# Reshaping a nanobody against the MIB/HERC2 domain

A tyrosine in a surface loop, with a pair of arginines on nearby strands, marks the site this nanobody is designed to cover. The target is the MIB/HERC2 domain of the probable E3 ubiquitin-protein ligase HERC2 from Drosophila melanogaster.

Target sequence: SGPDLAKLMKIGTRIVRGADWKWGDQDGNPPGEGRIISEVGEDGWVRVEWYTGATNSYRMGKEGQYDLQLADSA

Starting nanobody: QLQLVESGGGLVQAGGSMRLSCAASGSIIDSSMGWHRQAPGKQRELVAAIYRDATYYDDSVKGRFTISRDNTKNTVYLQMNSLKVEDTAVYYCARRDFTKSLETYWGQGTQVTVSS

The predicted pose of the binder on its target:
């Protein structure tokens, strides 16, 4: 679930776009991986560094929205 | 210590093509590899990146530049077609082992000069 996913997001956690993604191809094409570089804030936002080196903020709880999910560990 | 060595730069006429190479001293299979460029008086900017099957291109180079890699040679390439004077810059190879480190490793750079 979204709230459960947010609890797992620690600095260094590998992530990919999630269910509520609305940020175009900021994560590359096809969608690529990033990593968490901040704690999830009380405001429901978290910082990500993508494989490209670009950084941005994404929702992990803001207004019930979850932009990210854990990268497949298969 | 990991080393990155760029090659392939030089002088080319506008409309021409050039291929840059970046040889790494160690395996790149699990790394994100990229090309950045810096023109005089400007900030270094991301041009292209590749990680596993994902690629990224800056809008200014989409359709003209292609990033690729050869994991058996630990080498990443940038094929540059339809070159413009605006592409003139020092091009830097970058490696990010982002699952293990927050650091970016840079090469020494190779000059690309596009003449009109």
């Amino acid at each position: 679930s979204g709230p459960d996913l947010a609890k797992l997001m620690k600095i260094g956690t590998r992530i990919v776009r999630g269910a509520d993604w609305k940020w175009g191809d900021q994560d590359g094409n096809p969608p690529g991986e990033g990593r968490i570089i901040s704690e999830v804030g009380e405001d429901g936002w978290v910082r990500v560094e993508w494989y490209t080196g670009a950084t941005n903020s994404y929702r992990m709880g803001k207004e019930g929205q979850y932009d990210l999910q854990l990268a497949d560990s298969a | 210590q990991l080393q990155l060595v760029e090659s392939g730069g030089g002088l080319v006429q506008a409309g021409g093509s050039m291929r840059l190479s970046c040889a790494a001293s160690g395996s790149i299979i699990d790394s994100s590899m990229g090309w950045h460029r810096q023109a005089p008086g400007k900030q270094r900017e991301l041009v292209a990146a590749i990680y596993r099957d994902a690629t990224y291109y800056d809008d200014s180079v989409k359709g003209r530049f292609t990033i690729s890699r050869d994991n058996t040679k630990n080498t990443v390439y940038l094929q540059m077609n339809s070159l413009k004077v605006e592409d003139t810059a020092v091009y830097y190879c970058a490696r990010r082992d982002f699952t293990k480190s927050l650091e970016t490793y840079w090469g020494q750079g190779t000059q690309v000069t596009v003449s009109s």

Every structure and verdict here comes from computation, not from measured binding. Numbering runs sequentially along each chain, without an antibody scheme. At the start, the binder's CDR2 gathers around target Tyr51, while CDR3 reaches target Arg14 and Arg35. Each mutant is made from and compared with the current lead, the best design so far.

## 1. K100T

Binder Lys100, in CDR3, has no lasting contact with the target. Is K100T a gain, a loss or neutral for predicted binding?

Neutral. Threonine finds no steady partner either, which probably explains the indifference, although contacts shift elsewhere. The starting design remains the current lead.

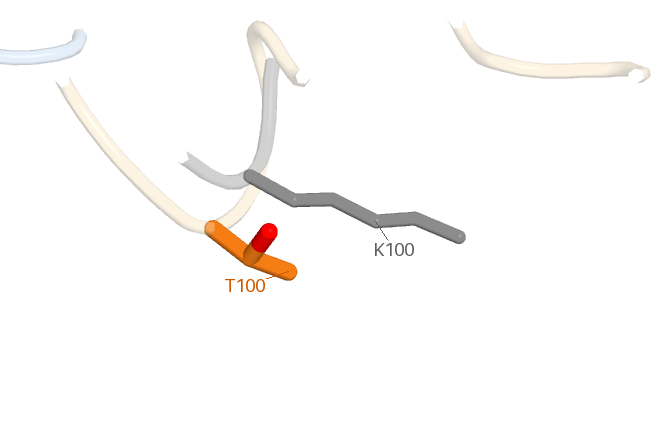
K100T, with no target residue near enough to draw; close-ups show old side chains in gray, new ones in orange and target residues in blue. Dashes in these pictures mark polar contacts in a single prediction; the description keeps to bonds found in a majority of the models.

## 2. R96L, D97R and S101E

In CDR3, Arg96 rests against target Gly53, Asp97 grazes target Arg35, and the Ser101 backbone hydrogen-bonds to that arginine. How is predicted binding affected by R96L, D97R and S101E together?

Very negatively, and the swaps are dropped. No reliable pose emerges, so the damage cannot be traced to any one swap.

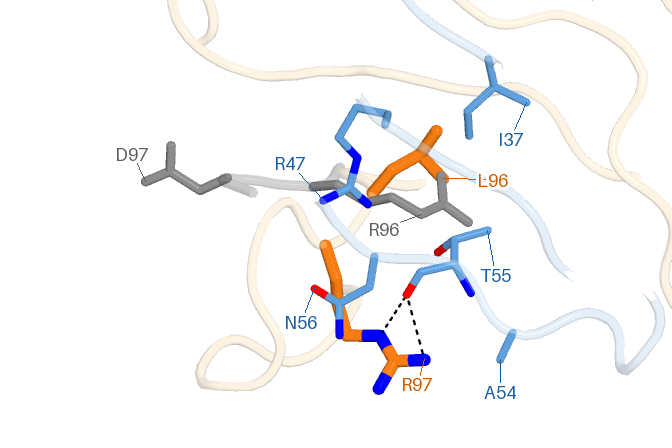
R96L and D97R near target Ile37, Arg47 and Asn56, with the old binder laid onto the new pose.

## 3. T99D

Thr99 in CDR3 leans on target Arg14. Would T99D hurt binding?

No, it is predicted to be essentially neutral and is not kept. Aspartate still touches the arginine but forms no salt bridge, perhaps because it is too short to position its charge well.

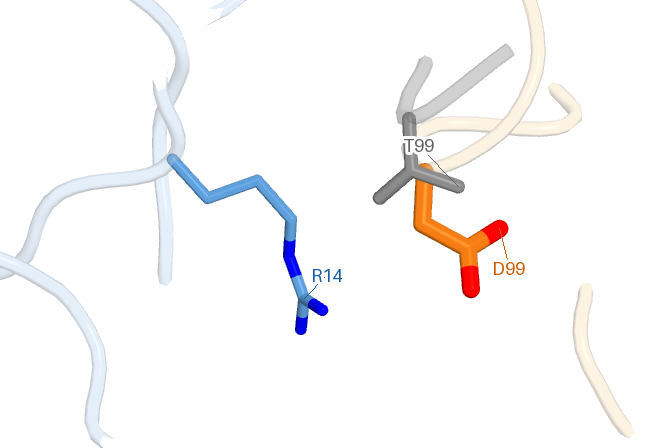
T99D beside target Arg14.

## 4. T55G

Thr55 in CDR2 hydrogen-bonds through its backbone to target Tyr51 and to the backbone of target Asn29. What does T55G do to the modelled strength of the complex?

Nothing notable, so threonine stays. Glycine keeps both bonds, suggesting that the main chain does the work here.

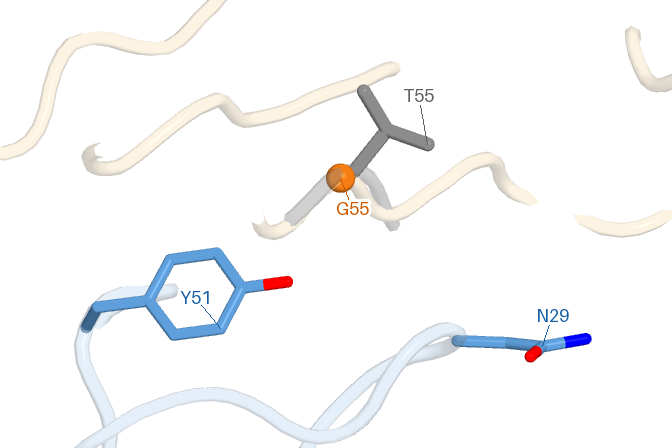
T55G with target Asn29 and Tyr51.

## 5. L102Y

Leu102 in CDR3 lies against target Arg35. Is L102Y harmful or helpful to the predicted complex?

Neither, and the current lead stands. Tyrosine lies against the same arginine, so its ring apparently offers little that leucine does not.

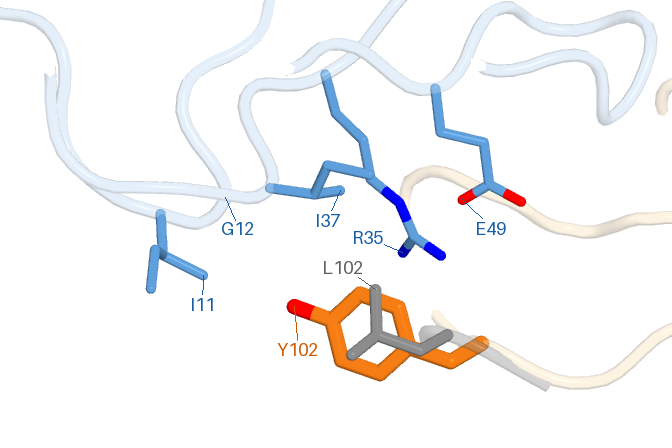
L102Y near target Arg35, Ile37 and Glu49.

## 6. R96P

Binder Arg96 sits against target Gly53. Does R96P count as a gain, a loss or neutral?

A large predicted loss, with no dependable pose, so arginine stays. Proline removes a long, charged side chain and also constrains the backbone; either change could unsettle CDR3.

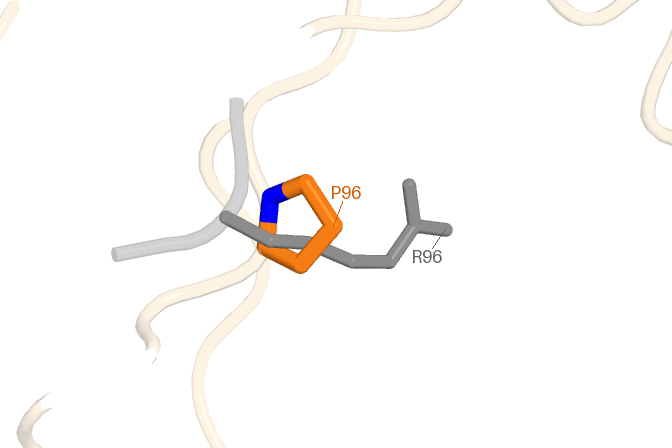
R96P, with the old binder laid onto the new pose and no target residue close enough to draw.

## 7. S101I

The backbone of binder Ser101 hydrogen-bonds to target Arg35. How is predicted binding affected by S101I?

Hardly at all, and serine is retained. Isoleucine trades that bond for packing against target Arg35 and Ile37. The backbones of binder Asp97 and Lys100 now bond to the arginine, which may compensate.

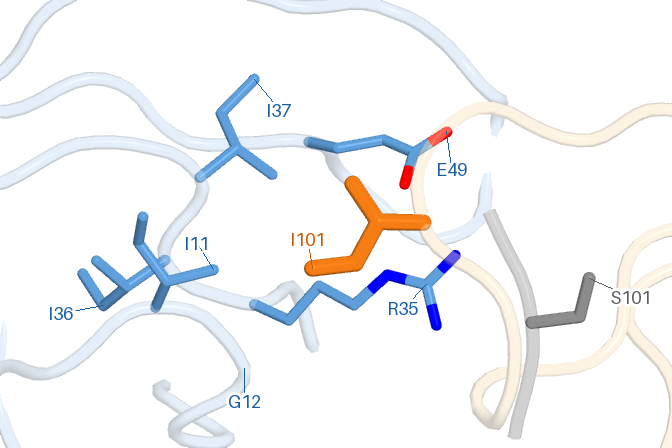
S101I near target Arg35 and Ile37, with the old binder overlaid on the new pose.

## 8. A54R, T55I and F98W

In CDR2, Ala54 touches target Tyr51, and the Thr55 backbone bonds to target Asn29 and Tyr51. Phe98 in CDR3 nestles against target Glu33, Gly34, Arg35 and Tyr51. Would A54R, T55I and F98W together hurt binding?

No, the prediction is about even, and none is kept. The new arginine reaches the target loop from Pro30 to Gly32, and tryptophan adds target Arg14, while isoleucine loses the bond to target Tyr51. Gains and losses may cancel.

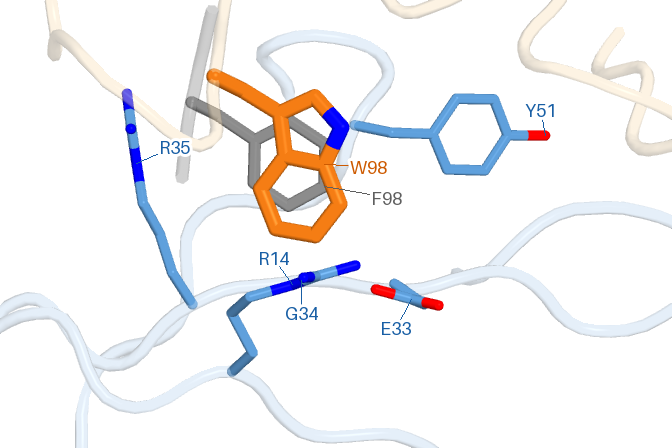
F98W among target Arg14, Glu33, Gly34, Arg35 and Tyr51.

## 9. F98K

Binder Phe98 covers the patch around target Gly34. What does F98K do to the strength of the complex?

It weakens the predicted complex and is set aside. The pose becomes uncertain. Glycine leaves the target backbone open to a flat ring, and a flexible, charged lysine is probably a poor substitute, especially beside target Arg35.

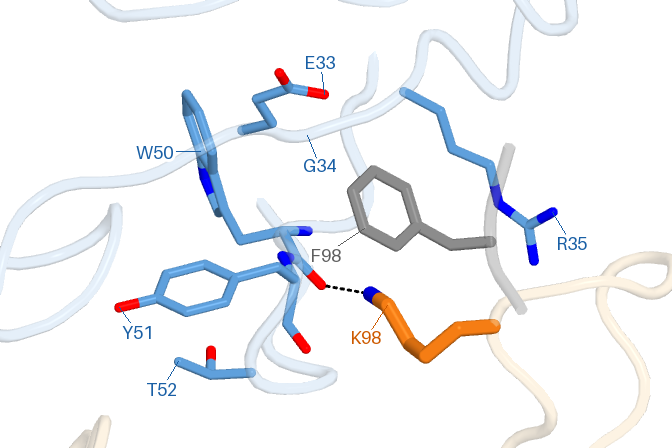
F98K near target Glu33, Gly34, Arg35 and Tyr51.

## 10. Y56T

Tyr56 in CDR2 contacts target Thr52. Is Y56T harmful or helpful?

Roughly neutral in the prediction, so tyrosine stays. Threonine keeps that contact and adds packing and a backbone hydrogen bond with target Tyr51. Binder Thr55 loses its bond to target Asn29, possibly offsetting the additions.

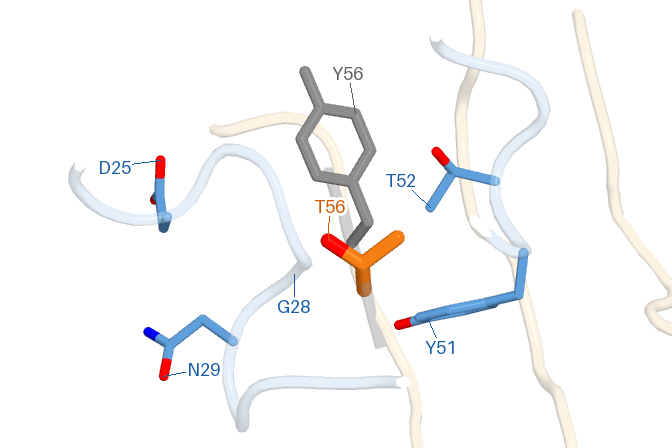
Y56T with target Asn29, Tyr51 and Thr52.

## 11. Y51L

The binder's own Tyr51, in CDR2, presses against target Glu33 and Tyr51. Is Y51L a gain, a loss or neutral for computed binding?

Neutral, and it is not adopted. Leucine keeps touching the target tyrosine but loses the glutamate, suggesting that the old ring gains little from that contact.

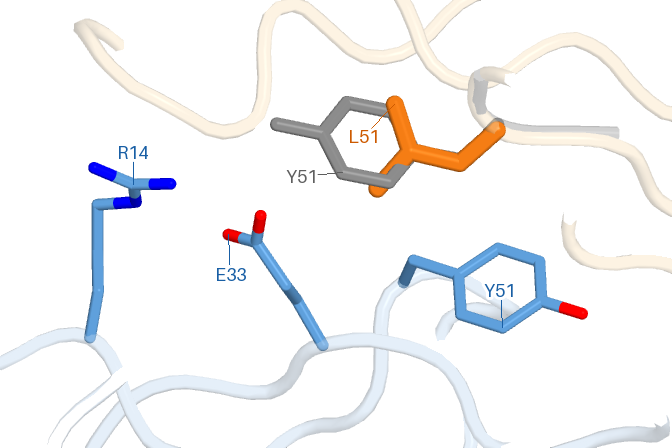
Y51L near target Arg14, Glu33 and Tyr51.

## 12. D53T, A54N and F98W

Binder Asp53 brushes target Pro30, binder Ala54 meets target Tyr51, and binder Phe98 covers the target's Gly34 patch. How is predicted binding affected by D53T, A54N and F98W?

Negatively, so the current lead holds. There is no trustworthy pose to explain why. F98W also appears in the neutral mutant 8, which hints at the CDR2 swaps or the combination as the cause.

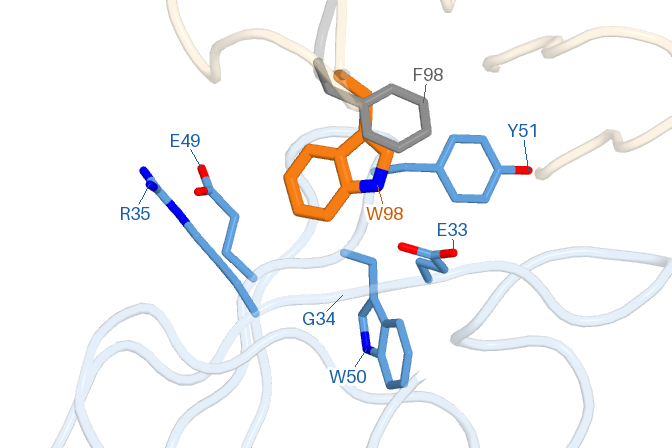
F98W near target Gly34, Arg35 and Tyr51, with the old binder overlaid on the new pose.

## 13. Y51W, T55Y and T99E

Binder Tyr51 touches target Glu33 and Tyr51, the binder's Thr55 backbone bonds to target Asn29 and Tyr51, and binder Thr99 meets target Arg14. Would Y51W, T55Y and T99E together hurt binding?

No, they are predicted to help, and this mutant becomes the current lead. Tryptophan keeps the old ring's partners, the new tyrosine adds packing against target Asn29, and glutamate forms a salt bridge with target Arg14. Its extra length may provide the reach that aspartate lacks in mutant 3, but this result cannot divide the credit.

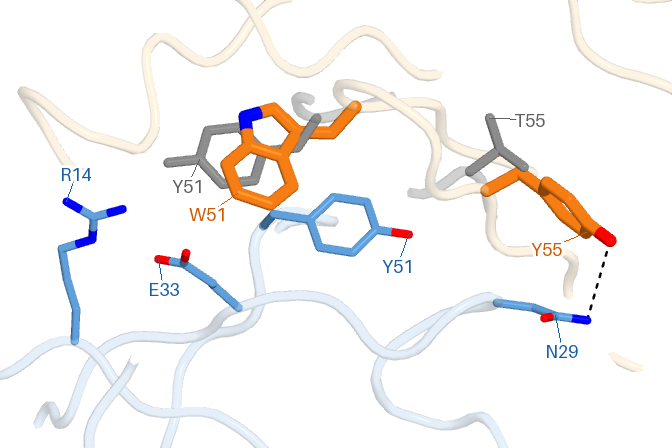
T55Y and Y51W with target Arg14, Asn29, Glu33 and Tyr51.

## 14. F98H

Binder Phe98 now touches target Trp50 as well as Glu33, Gly34, Arg35 and Tyr51. What does F98H do to the computed strength of the complex?

It weakens it, so phenylalanine stays. Histidine preserves the backbone bond to target Arg35 and most of the packing, but loses target Trp50. A smaller, more polar ring probably covers this patch less well.

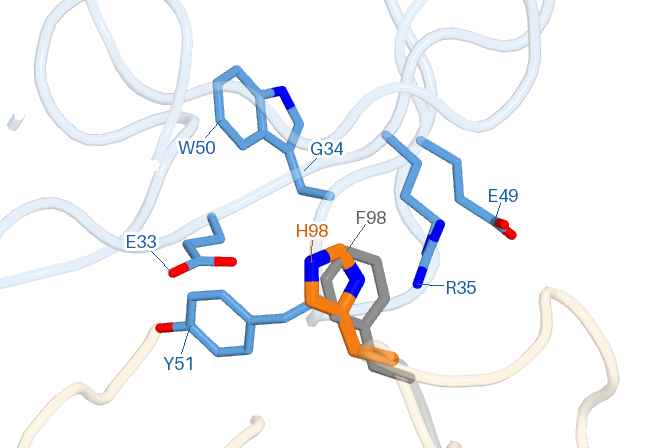
F98H among target Gly34, Arg35, Trp50 and Tyr51.

## 15. A49I, R96H and L102Y

Ala49 in CDR2 touches target Thr52. Binder Arg96 bonds to that threonine's backbone and meets target Gly53, while binder Leu102 only skims target Arg35, Ile37 and Glu49. Are A49I, R96H and L102Y harmful or helpful?

Very harmful by prediction, and all are discarded. No clear pose remains. Losing Arg96 is a plausible cause, given mutant 6, though crowding by isoleucine could contribute.

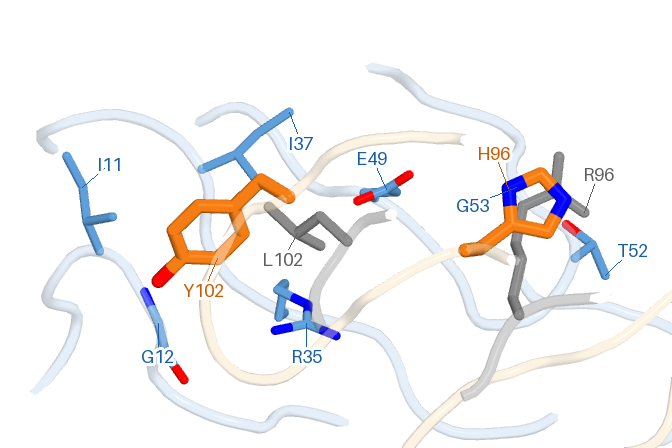
L102Y and R96H near target Arg35, Glu49, Thr52 and Gly53.

## 16. W51Y

Binder Trp51 rests on target Glu33 and Tyr51. Is the reversion W51Y a gain, a loss or neutral?

A predicted loss, so tryptophan stays. The restored tyrosine touches only target Tyr51, and binder Arg52 loses a salt bridge with target Glu33. This isolates a contribution from tryptophan, whose broader ring may help seat its neighbors.

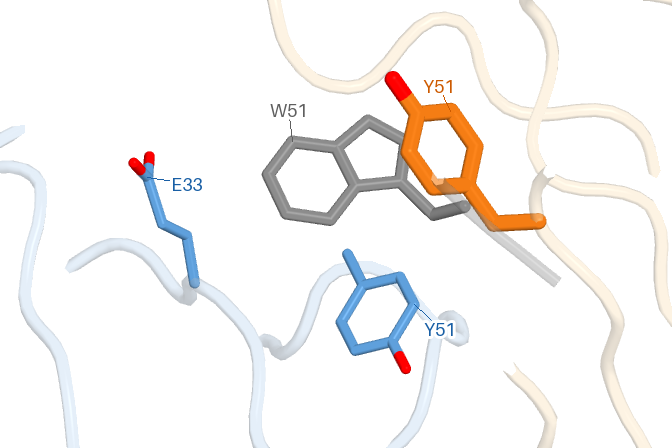
W51Y beside target Glu33 and Tyr51.

## 17. L102R

Binder Leu102 makes only glancing contact with target Arg35, Ile37 and Glu49. How is predicted binding affected by L102R?

Positively, and the swap joins the current lead. Arginine lies against target Ile37 and forms a salt bridge with target Glu49. That pairing, unavailable to leucine or tyrosine, seems to outweigh the nearby positive charge of target Arg35.

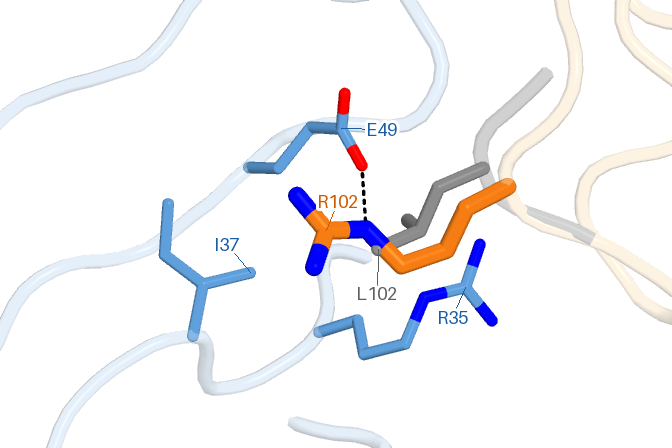
L102R with target Arg35, Ile37 and Glu49.

## 18. A49G, R96Y and R102D

Binder Ala49 and Arg96 both meet target Thr52, and binder Arg102 pairs with target Glu49. Would A49G, R96Y and R102D together hurt binding?

Yes, predicted binding suffers greatly, and none is kept. The pose is unresolved. Removing Arg96 and placing an acid near target Glu49 are both plausible causes, but they cannot be separated here.

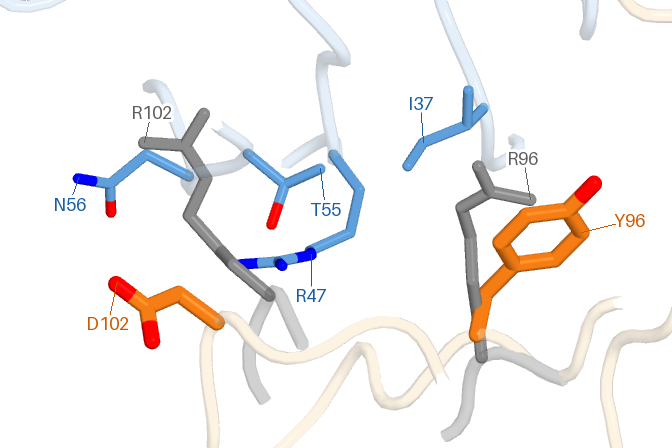
R102D and R96Y near target Ile37, Arg47 and Asn56, with the old binder laid onto the new pose.

## 19. A54S

Ala54 in CDR2 sits against target Tyr51. What does A54S do to the modelled strength of the complex?

It strengthens it, and the swap is kept. Serine preserves the packing and hydrogen-bonds to target Tyr51 and the backbones of target Asn29 and Pro30. Its small hydroxyl probably links these groups without crowding them.

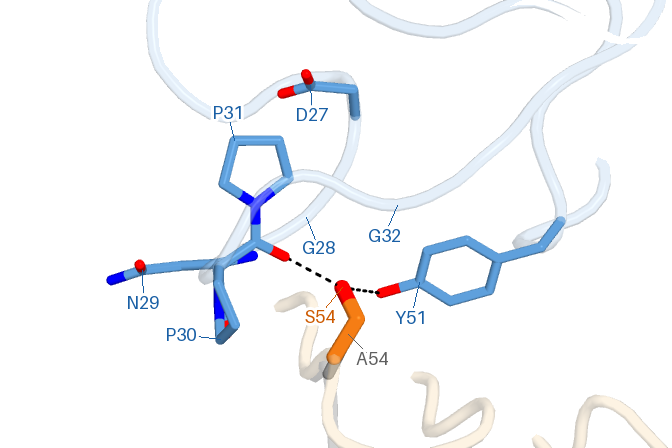
A54S with target Asn29, Pro30 and Tyr51.

## What does this target want from a binder?

The best design is mutant 19, which carries Y51W, A54S, T55Y, T99E and L102R. It is predicted to bind far better than the start, with a confidently modelled interface.

Final sequence: QLQLVESGGGLVQAGGSMRLSCAASGSIIDSSMGWHRQAPGKQRELVAAIWRDSYYYDDSVKGRFTISRDNTKNTVYLQMNSLKVEDTAVYYCARRDFEKSRETYWGQGTQVTVSS

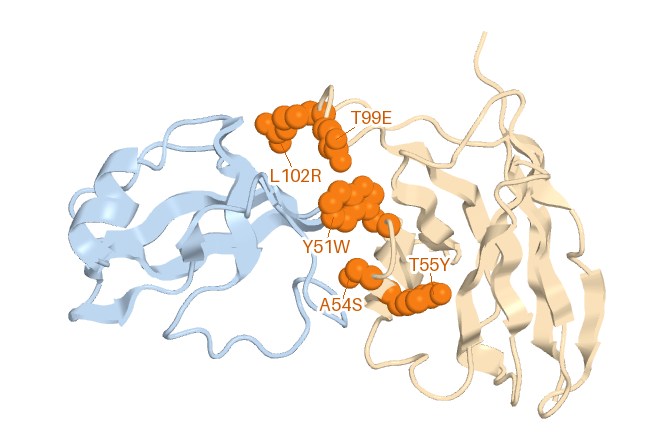
The final complex, with the target pale blue, the binder pale orange and side chains that differ from the start as orange spheres.

In CDR2, the predictions favor a broad aromatic at position 51 and a small hydrogen-bonding side chain at 54, both against target Tyr51. Position 55 works mainly through its backbone and tolerates even glycine.

In CDR3, they favor phenylalanine at 98 over the target's Gly34 patch, arginine at 102 facing target Glu49, and arginine at 96 against target Thr52 and Gly53. Glutamate at 99 pairs with target Arg14, although its benefit is never tested alone.

The predictions argue against lysine or histidine at binder position 98 and, above all, against replacing Arg96. Every mutant lacking it fares far worse, though only proline is tried alone. Extra contact is no guarantee of improvement either: new packing at binder positions 56 and 101 comes with losses nearby and leaves expected binding about the same.